The target is the bacterial crossover junction endodeoxyribonuclease RuvC.

Target sequence: MRVLGIDPGTLRTGYGLVEGSRDLVRPLDYGSIATSPRDQLSLRLQKIYDAVRELIAIHRPDWVALETPFLSRNFQSALKLGQSKGVALLAAVHGGIPIAEYTPAQVKSAVTGYGSADKAQIQEMVKRILGLAETPQPADVADALAIALCHIYCHLSREQMGLRP

Starting nanobody, numbered sequentially rather than by an antibody scheme: EVQLVESGGGVVQPGGSLRLSCAASGSLSDIRVMAWYRQAPGKQRELVALIYQDGSTTSADSVKGRFTISRVNAKDTVYLQMNSLRPEDTALYYCYMRDLDGYDINFYWGQGTLVTVSS

A model of the two together, with the target as the first chain:
Amino acid sequence: MRVLGIDPGTLRTGYGLVEGSRDLVRPLDYGSIATSPRDQLSLRLQKIYDAVRELIAIHRPDWVALETPFLSRNFQSALKLGQSKGVALLAAVHGGIPIAEYTPAQVKSAVTGYGSADKAQIQEMVKRILGLAETPQPADVADALAIALCHIYCHLSREQMGLRP
Amino acid sequence: EVQLVESGGGVVQPGGSLRLSCAASGSLSDIRVMAWYRQAPGKQRELVALIYQDGSTTSADSVKGRFTISRVNAKDTVYLQMNSLRPEDTALYYCYMRDLDGYDINFYWGQGTLVTVSS
Repeated sequence: MRVLGIDPGTLRTGYGLVEGSRDLVRPLDYGSIATSPRDQLSLRLQKIYDAVRELIAIHRPDWVALETPFLSRNFQSALKLGQSKGVALLAAVHGGIPIAEYTPAQVKSAVTGYGSADKAQIQEMVKRILGLAETPQPADVADALAIALCHIYCHLSREQMGLRP
Repeated sequence: EVQLVESGGGVVQPGGSLRLSCAASGSLSDIRVMAWYRQAPGKQRELVALIYQDGSTTSADSVKGRFTISRVNAKDTVYLQMNSLRPEDTALYYCYMRDLDGYDINFYWGQGTLVTVSS
């Protein structure tokens, strides 16, 4: 099962493509989509949409996984996050790929066993689980991989537990 | 500016073979994906074969067992060995590469090389 995890942001959107089977998970591709703060927001959002569409077209993931946004004290930050997430969702819909959404606590719990894990704990566990030589940089990339892993673990666990007596 | 340069296209009879190659004209950093796409007249561009950094590959069902993608470890070069060619393989074949520059995604497309399979 291939999962494309997306960690949205207008300046930088993280992505992580993870292939998972029963006891074997591995990263196939990961990185970030950077935009220029000098560009109009509409062009920055277009870049994010186009890049996610390209990633979907190339990799044909079985799922796109995203994190459910937090309520933020900063209205501008929450608005920008919603805009970048919106174009990522639209790219998944236009690519014909099903979407799964997870809370930050679900992602943290799935990767570390703790719903309250900090960023450094997430990064270290992503590195260990995926056998990476270095902690992924920037943190948005590790977060995107964590989101993808979250979906793989939740989905595979449901399939194994879905057997009926 | 980095450009992808395809070569090896041409005219071949059904059942024949061709080997496509593609190289970057400049230096790419941390190439994560190399692929071949094709577009026949009046059709959408489709993935033919893809190779990841770890050497794992994916191919379209229509070319499985006939086409093999490979990459050269020391170079920014990807190949497509095409065997048992059929008239429906006639298309413009595009090279694709995706790298990271400081973890930032970049997409590169070649201009394409024409493959014609005809009797």

All structures and binding outcomes here are computed predictions, not laboratory measurements.

What is the expected binding outcome of L100Y, in the binder's CDR3?

Probably much improved binding. Leucine rests against the target's G31. Tyrosine keeps that contact, extends it to S32, and hydrogen bonds to S32 and the backbone of Q137, so the gain plausibly comes from a broad ring with a polar tip. Nearby, the binder's D104 gains a hydrogen bond to the target's A34 backbone, although the binder's Y103 loses some of its contacts. This mutant becomes the parent sequence, the best design so far, on which further mutations are made.

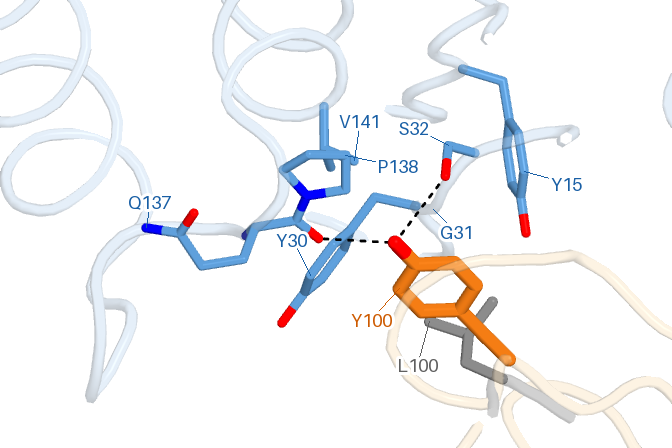
L100Y, with the old side chain gray, the new one orange, and target residues including G31, S32 and Q137 blue. Here and below, any dashes link polar atoms that lie close in one sampled model; the discussion ignores those that don't recur across predictions.

What is D54Y, in CDR2, predicted to do to affinity for the target?

It lowers it. The aspartate forms a salt bridge with the target's R26, whereas tyrosine finds no lasting partner. A neutral ring appears to be a poor exchange for a negative charge beside this arginine. The parent sequence keeps D54.

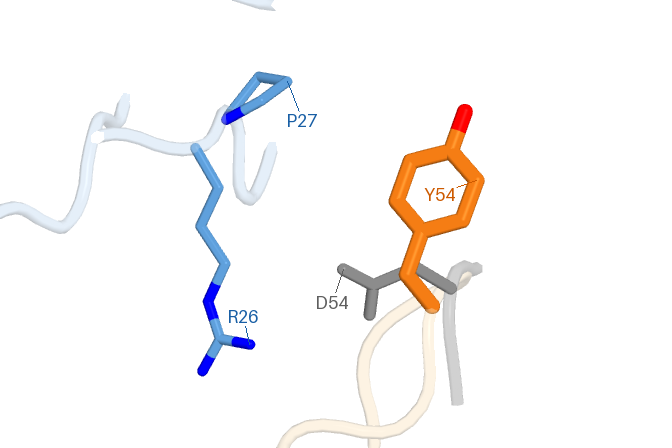
D54Y beside the target's R26 and P27.

How would Y96N, in CDR3, change the interaction with the target?

It would be expected to weaken it greatly. Y96 lies against E54 and I58 on a target helix and hydrogen bonds to E54. Asparagine is probably too short to cover that surface, but the mutant cannot be placed reliably on the target, so its contacts are unknown. Tyrosine stays.

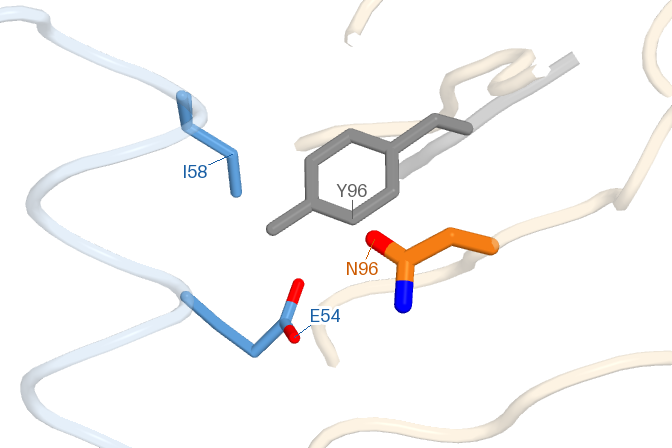
Y96N with the target's E54 and I58.

Imagine a binder that differs from the parent sequence only by D104R, in CDR3. How would its affinity compare?

Its predicted affinity is far lower. D104 forms a salt bridge with the target's K47, touches A34 and hydrogen bonds to the A34 backbone. Arginine reverses the charge near the target's K47 and R12, which suggests repulsion, though there is no dependable model of the mutant complex to check this against. The mutation is dropped.

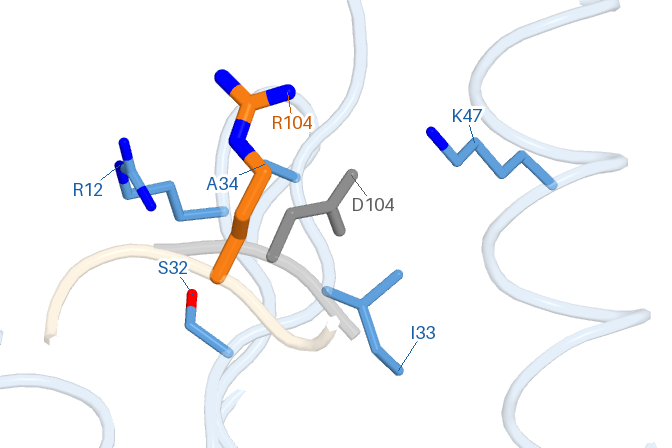
D104R among target residues including R12, A34 and K47.

Assume Y52P is introduced in CDR2. Is binding predicted to drop, rise or stay level?

It is predicted to drop sharply. Y52 nestles against the target's L17, L28 and H59 and hydrogen bonds to H59. Proline holds none of these contacts. It likely leaves this largely hydrophobic patch uncovered, and its constrained backbone may also distort the loop. Y52 is retained.

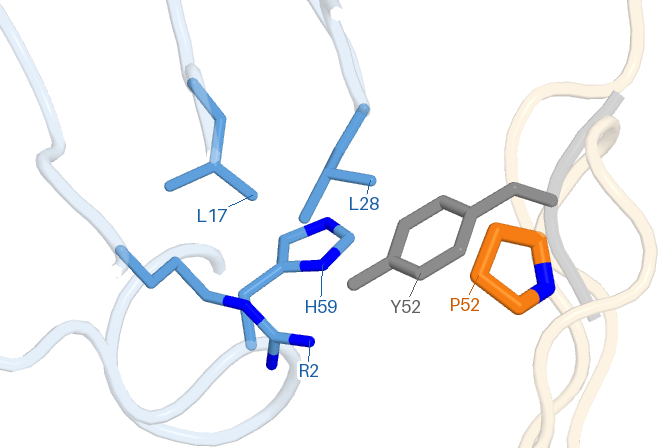
Y52P with the target's R2, L17, L28 and H59.

What binding outcome is expected from Y103G, in CDR3?

Probably improved binding. Tyrosine leans on the target's R12 and A34, while its backbone hydrogen bonds to S32. Glycine gives up the side-chain contacts but keeps the backbone bond.

Elsewhere, the binder's V33 meets the target's D29, and the binder's R98 gains a hydrogen bond to the target's Y30 backbone. The binder's R32 moves its own bond from that backbone to the target's P27, while the binder's Y96 lets go of the target's E54. A small, flexible residue may allow the loops to settle more comfortably along the target's strands. This mutant, carrying both L100Y and Y103G, becomes the parent sequence.

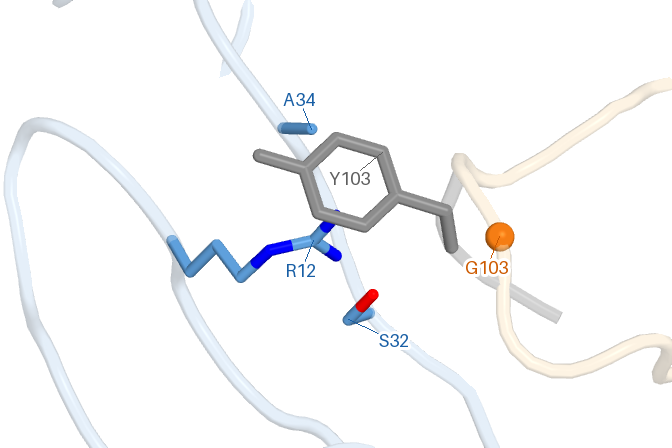
Y103G next to the target's R12, S32 and A34.

What does T58D, in CDR2, do to predicted affinity?

It lowers it. Threonine only grazes the target's R2, and aspartate forms a salt bridge with it, which looks favorable in isolation. However, the binder's R98 loses its hydrogen bond to the target's Y30 backbone. The new ion pair may not repay that loss or the cost of stripping water from the charges, but the contacts do not settle the cause. T58 stays.

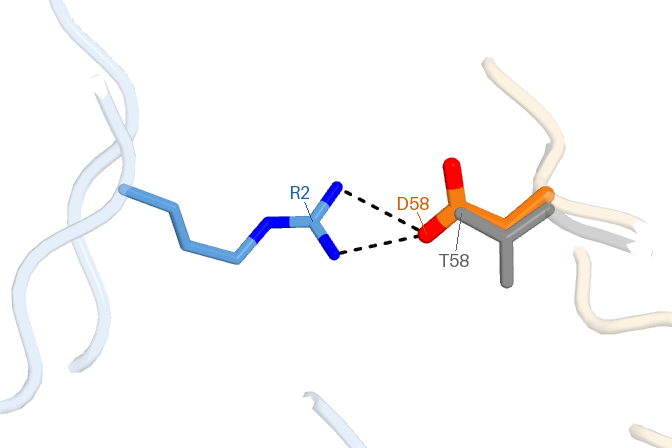
T58D and the target's R2.

How would R32N, in CDR1, change the modelled interaction?

It would weaken it greatly. Arginine lies along the target's D29 and Y30 and hydrogen bonds to the P27 backbone. Asparagine still touches D29 and bonds to both D29 and the Y30 backbone, while the binder's R98 loses its bond to Y30. The new hydrogen bonds apparently cannot replace arginine's reach or its positive charge near an acidic residue. The parent sequence is unchanged.

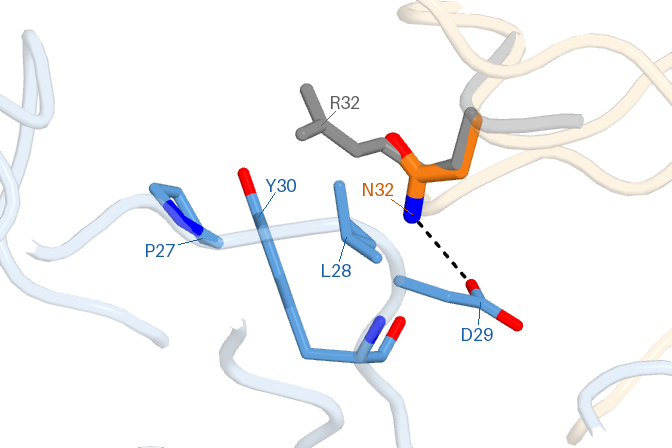
R32N along the target's P27, L28, D29 and Y30.

Imagine D54Y made again, now in the parent sequence that carries G103. How would affinity compare?

It is predicted to be far lower than the parent's. The salt bridge with the target's R26 disappears again, and tyrosine merely brushes P27. Seeing a loss in both backgrounds strengthens the inference that this position needs its negative charge, and D54 is kept.

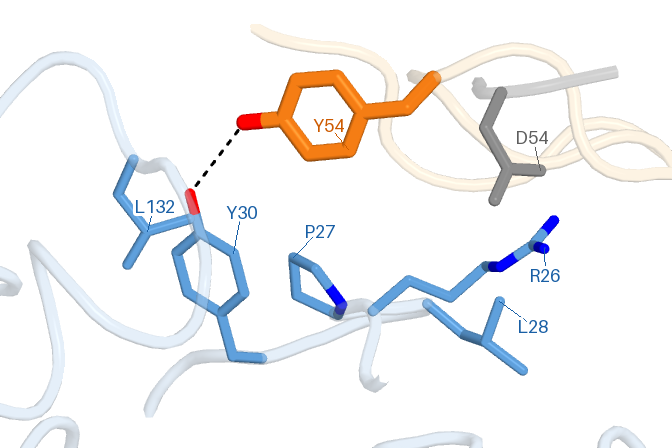
D54Y near target residues including R26, P27 and L28.

Assume V33G is introduced in CDR1. Which way, if any, is binding predicted to move?

It is predicted to drop. Valine sits against the target's D29, and glycine makes no persistent contact. The binder's R32 rearranges and gains a salt bridge with D29, but its Y52 slips off the target's L17 and its R98 loses the bond to the target's Y30 backbone. Valine may therefore help position its neighbors as well as touching the target itself. It remains in place.

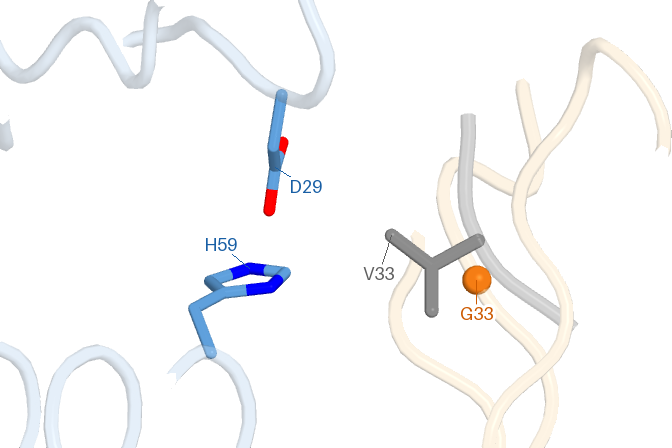
V33G with the target's D29 and H59.

What is the expected binding outcome of Y100L, which restores the starting residue in CDR3?

Probably much diminished binding. In the current parent sequence, Y100 covers the target's Y30 and G31 and hydrogen bonds to the Q137 backbone. Leucine reaches only G31. Surrounding contacts shift too, including a new salt bridge from the binder's D104 to the target's R12, but they do not appear to compensate. Tyrosine is thus favored here with either tyrosine or glycine at position 103, and it stays.

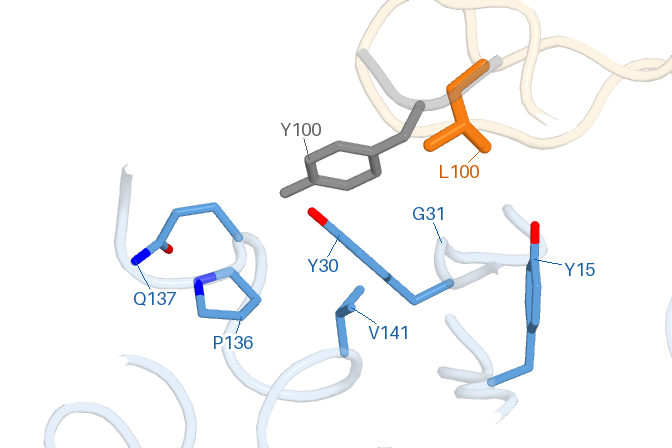
Y100L among target residues including Y30, G31 and Q137.

What does G102D, in CDR3, do to computed affinity for the target?

It lowers it a great deal. Glycine has only glancing contact with the target's R12, Q137 and P138, and aspartate establishes no stable contact. Farther away, the binder's R32 and R98 lose their hydrogen bonds to the target backbone at P27 and Y30. The local contacts explain little, but glycine may permit a turn that aspartate adopts less easily. The mutation is not carried forward.

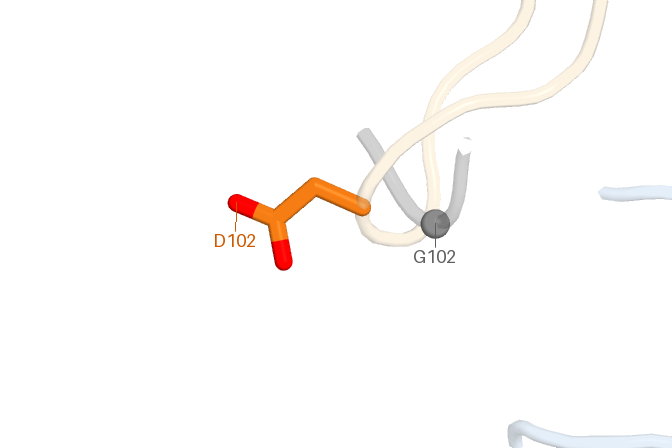
G102D, with the old binder laid onto the new pose and no target residue close enough to be drawn.

How would I105T, in CDR3, change the interaction with the target?

It would weaken it considerably, according to the prediction. Isoleucine fits against the target's Y15, I33 and L55, and its backbone pairs with that of S32. Threonine preserves the pairing and adds hydrogen bonds to Y15 and the S32 backbone, but loses the nonpolar packing. The binder's R98 also loses its bonds to the target's Y15 and Y30. This site seems to reward hydrophobic bulk more than added polar bonds, and I105 is retained.

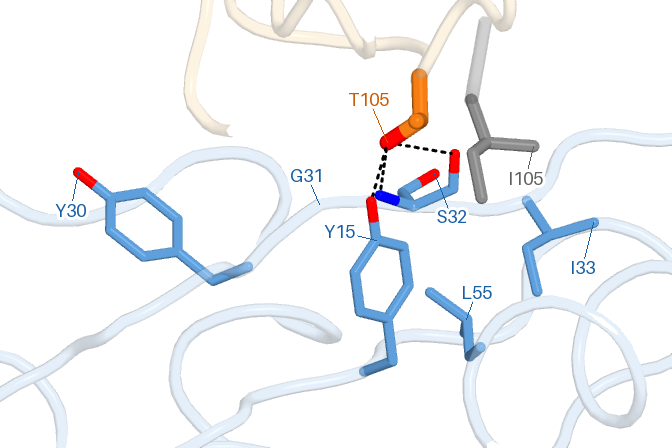
I105T with target residues including Y15, S32, I33 and L55.

Imagine a mutant whose only difference from the parent sequence is R32Q, in CDR1. How would its affinity compare?

Its expected affinity is much lower. No trustworthy bound arrangement emerges, so it is unclear what becomes of arginine's contacts with the target's P27, D29 and Y30. Glutamine is longer than asparagine but likewise neutral, and the two results together suggest that an amide cannot stand in for the long, positively charged side chain. R32 stays.

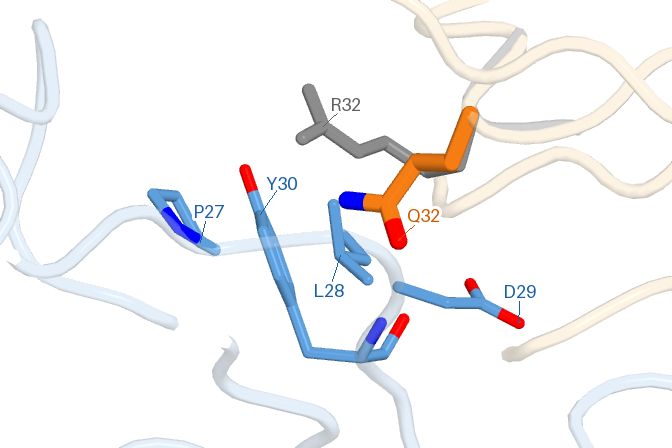
R32Q laid onto the earlier design's pose, beside the target's P27, L28, D29 and Y30.

Assume Y100M is introduced in CDR3. Is binding predicted to rise, hold or drop?

It is predicted to drop steeply. Methionine touches the target's G31 and S32, but lacks tyrosine's contact with Y30 and its hydrogen bond to the Q137 backbone. The binder's R32 also loses hold of the target's P27 and D29. As with leucine, a nonpolar chain seems insufficient, although neither mutant separates the value of the ring from that of the hydroxyl. Y100 is kept.

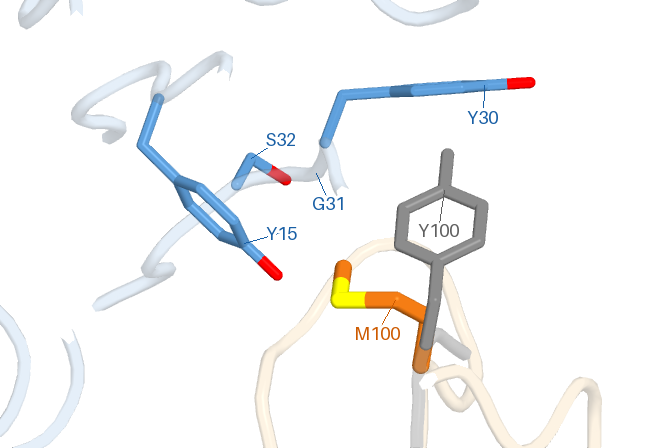
Y100M, with the old binder laid onto the new pose, near the target's Y15, Y30, G31 and S32.

What is the expected binding outcome of I105E, in CDR3?

Probably greatly diminished binding. Glutamate maintains the backbone pairing with the target's S32, still touches Y15 and adds a hydrogen bond to it, but no longer contacts I33 or L55. Next door, the binder's D104 loses the target's A34 while gaining a salt bridge with R12. Like threonine, glutamate brings polarity to a hydrophobic patch, and partly burying a charge may add to the cost. The parent sequence stands.

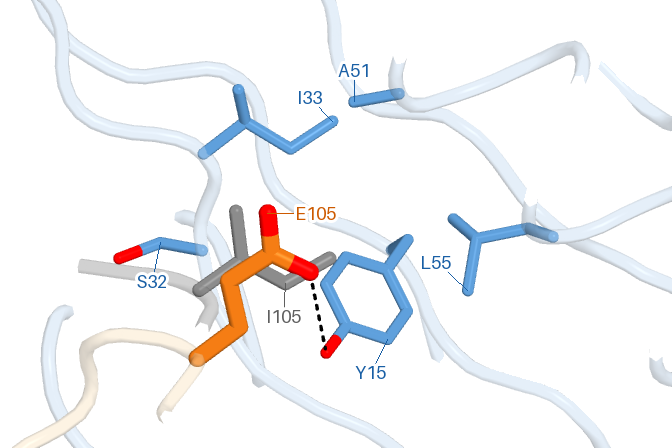
I105E among the target's Y15, S32, I33, A51 and L55.

What is Y52N, in CDR2, predicted to do to affinity?

It lowers it severely. The mutant has no reliable modelled position on the target, so the explanation rests on what tyrosine provides. Asparagine can form hydrogen bonds, but is probably too small to span the target's L17, L28 and H59. Together with the proline result, this points to a need for the large aromatic side chain. Y52 remains.

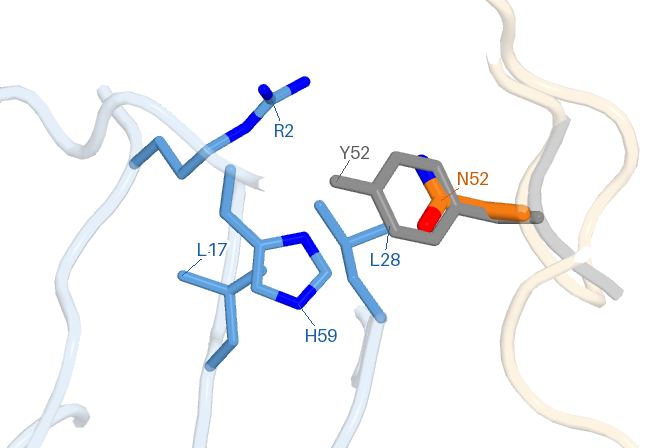
Y52N laid onto the earlier design's pose, with the target's R2, L17, L28 and H59.

Which design comes out best overall?

The nanobody carrying L100Y and Y103G, which is predicted to bind far better than the starting design.

Its sequence is: EVQLVESGGGVVQPGGSLRLSCAASGSLSDIRVMAWYRQAPGKQRELVALIYQDGSTTSADSVKGRFTISRVNAKDTVYLQMNSLRPEDTALYYCYMRDYDGGDINFYWGQGTLVTVSS

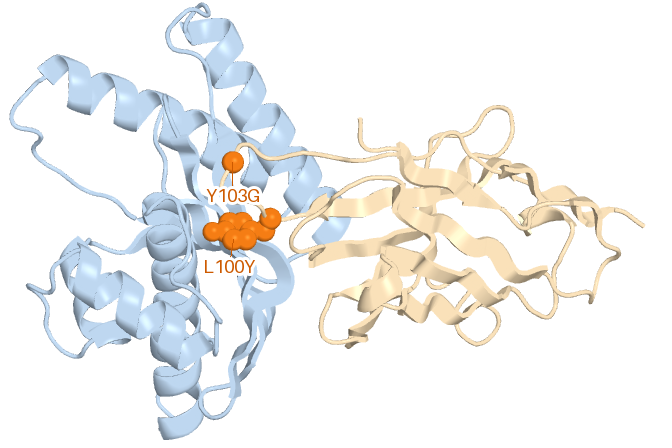
The whole final complex, with the target pale blue, the binder pale orange, and L100Y and Y103G marked by orange spheres.

What does this target want from a binder?

The predictions favor a CDR3 that runs along the target strand from Y30 to A34, with backbone hydrogen bonds to S32. On the binder, they favor tyrosine at 100 to link that strand to the target's Q137 loop, glycines at 102 and 103, and hydrophobic isoleucine at 105 against the target's Y15, I33 and L55. Aromatic side chains are also preferred at binder position 52, over the target's L17, L28 and H59, and at 96, against its I58.

The favored charges complement the target's own: the binder's D54 and D104 face the target's R26 and K47, while the binder's R32 and R98 lie by the target's D29, with the binder's V33 alongside. The binder's R98, Y37, L50 and F107 all contact the target in the final model, but no mutant tests their importance.

The predictions argue against replacing the tyrosines at 52, 96 and 100 with smaller residues, shortening R32 or V33, making 105 polar, removing the acids at 54 and 104, or adding one at 58 or 102. They also caution against judging a mutation by a new hydrogen bond or salt bridge alone, since such gains often come with lost packing or lost bonds elsewhere in the interface.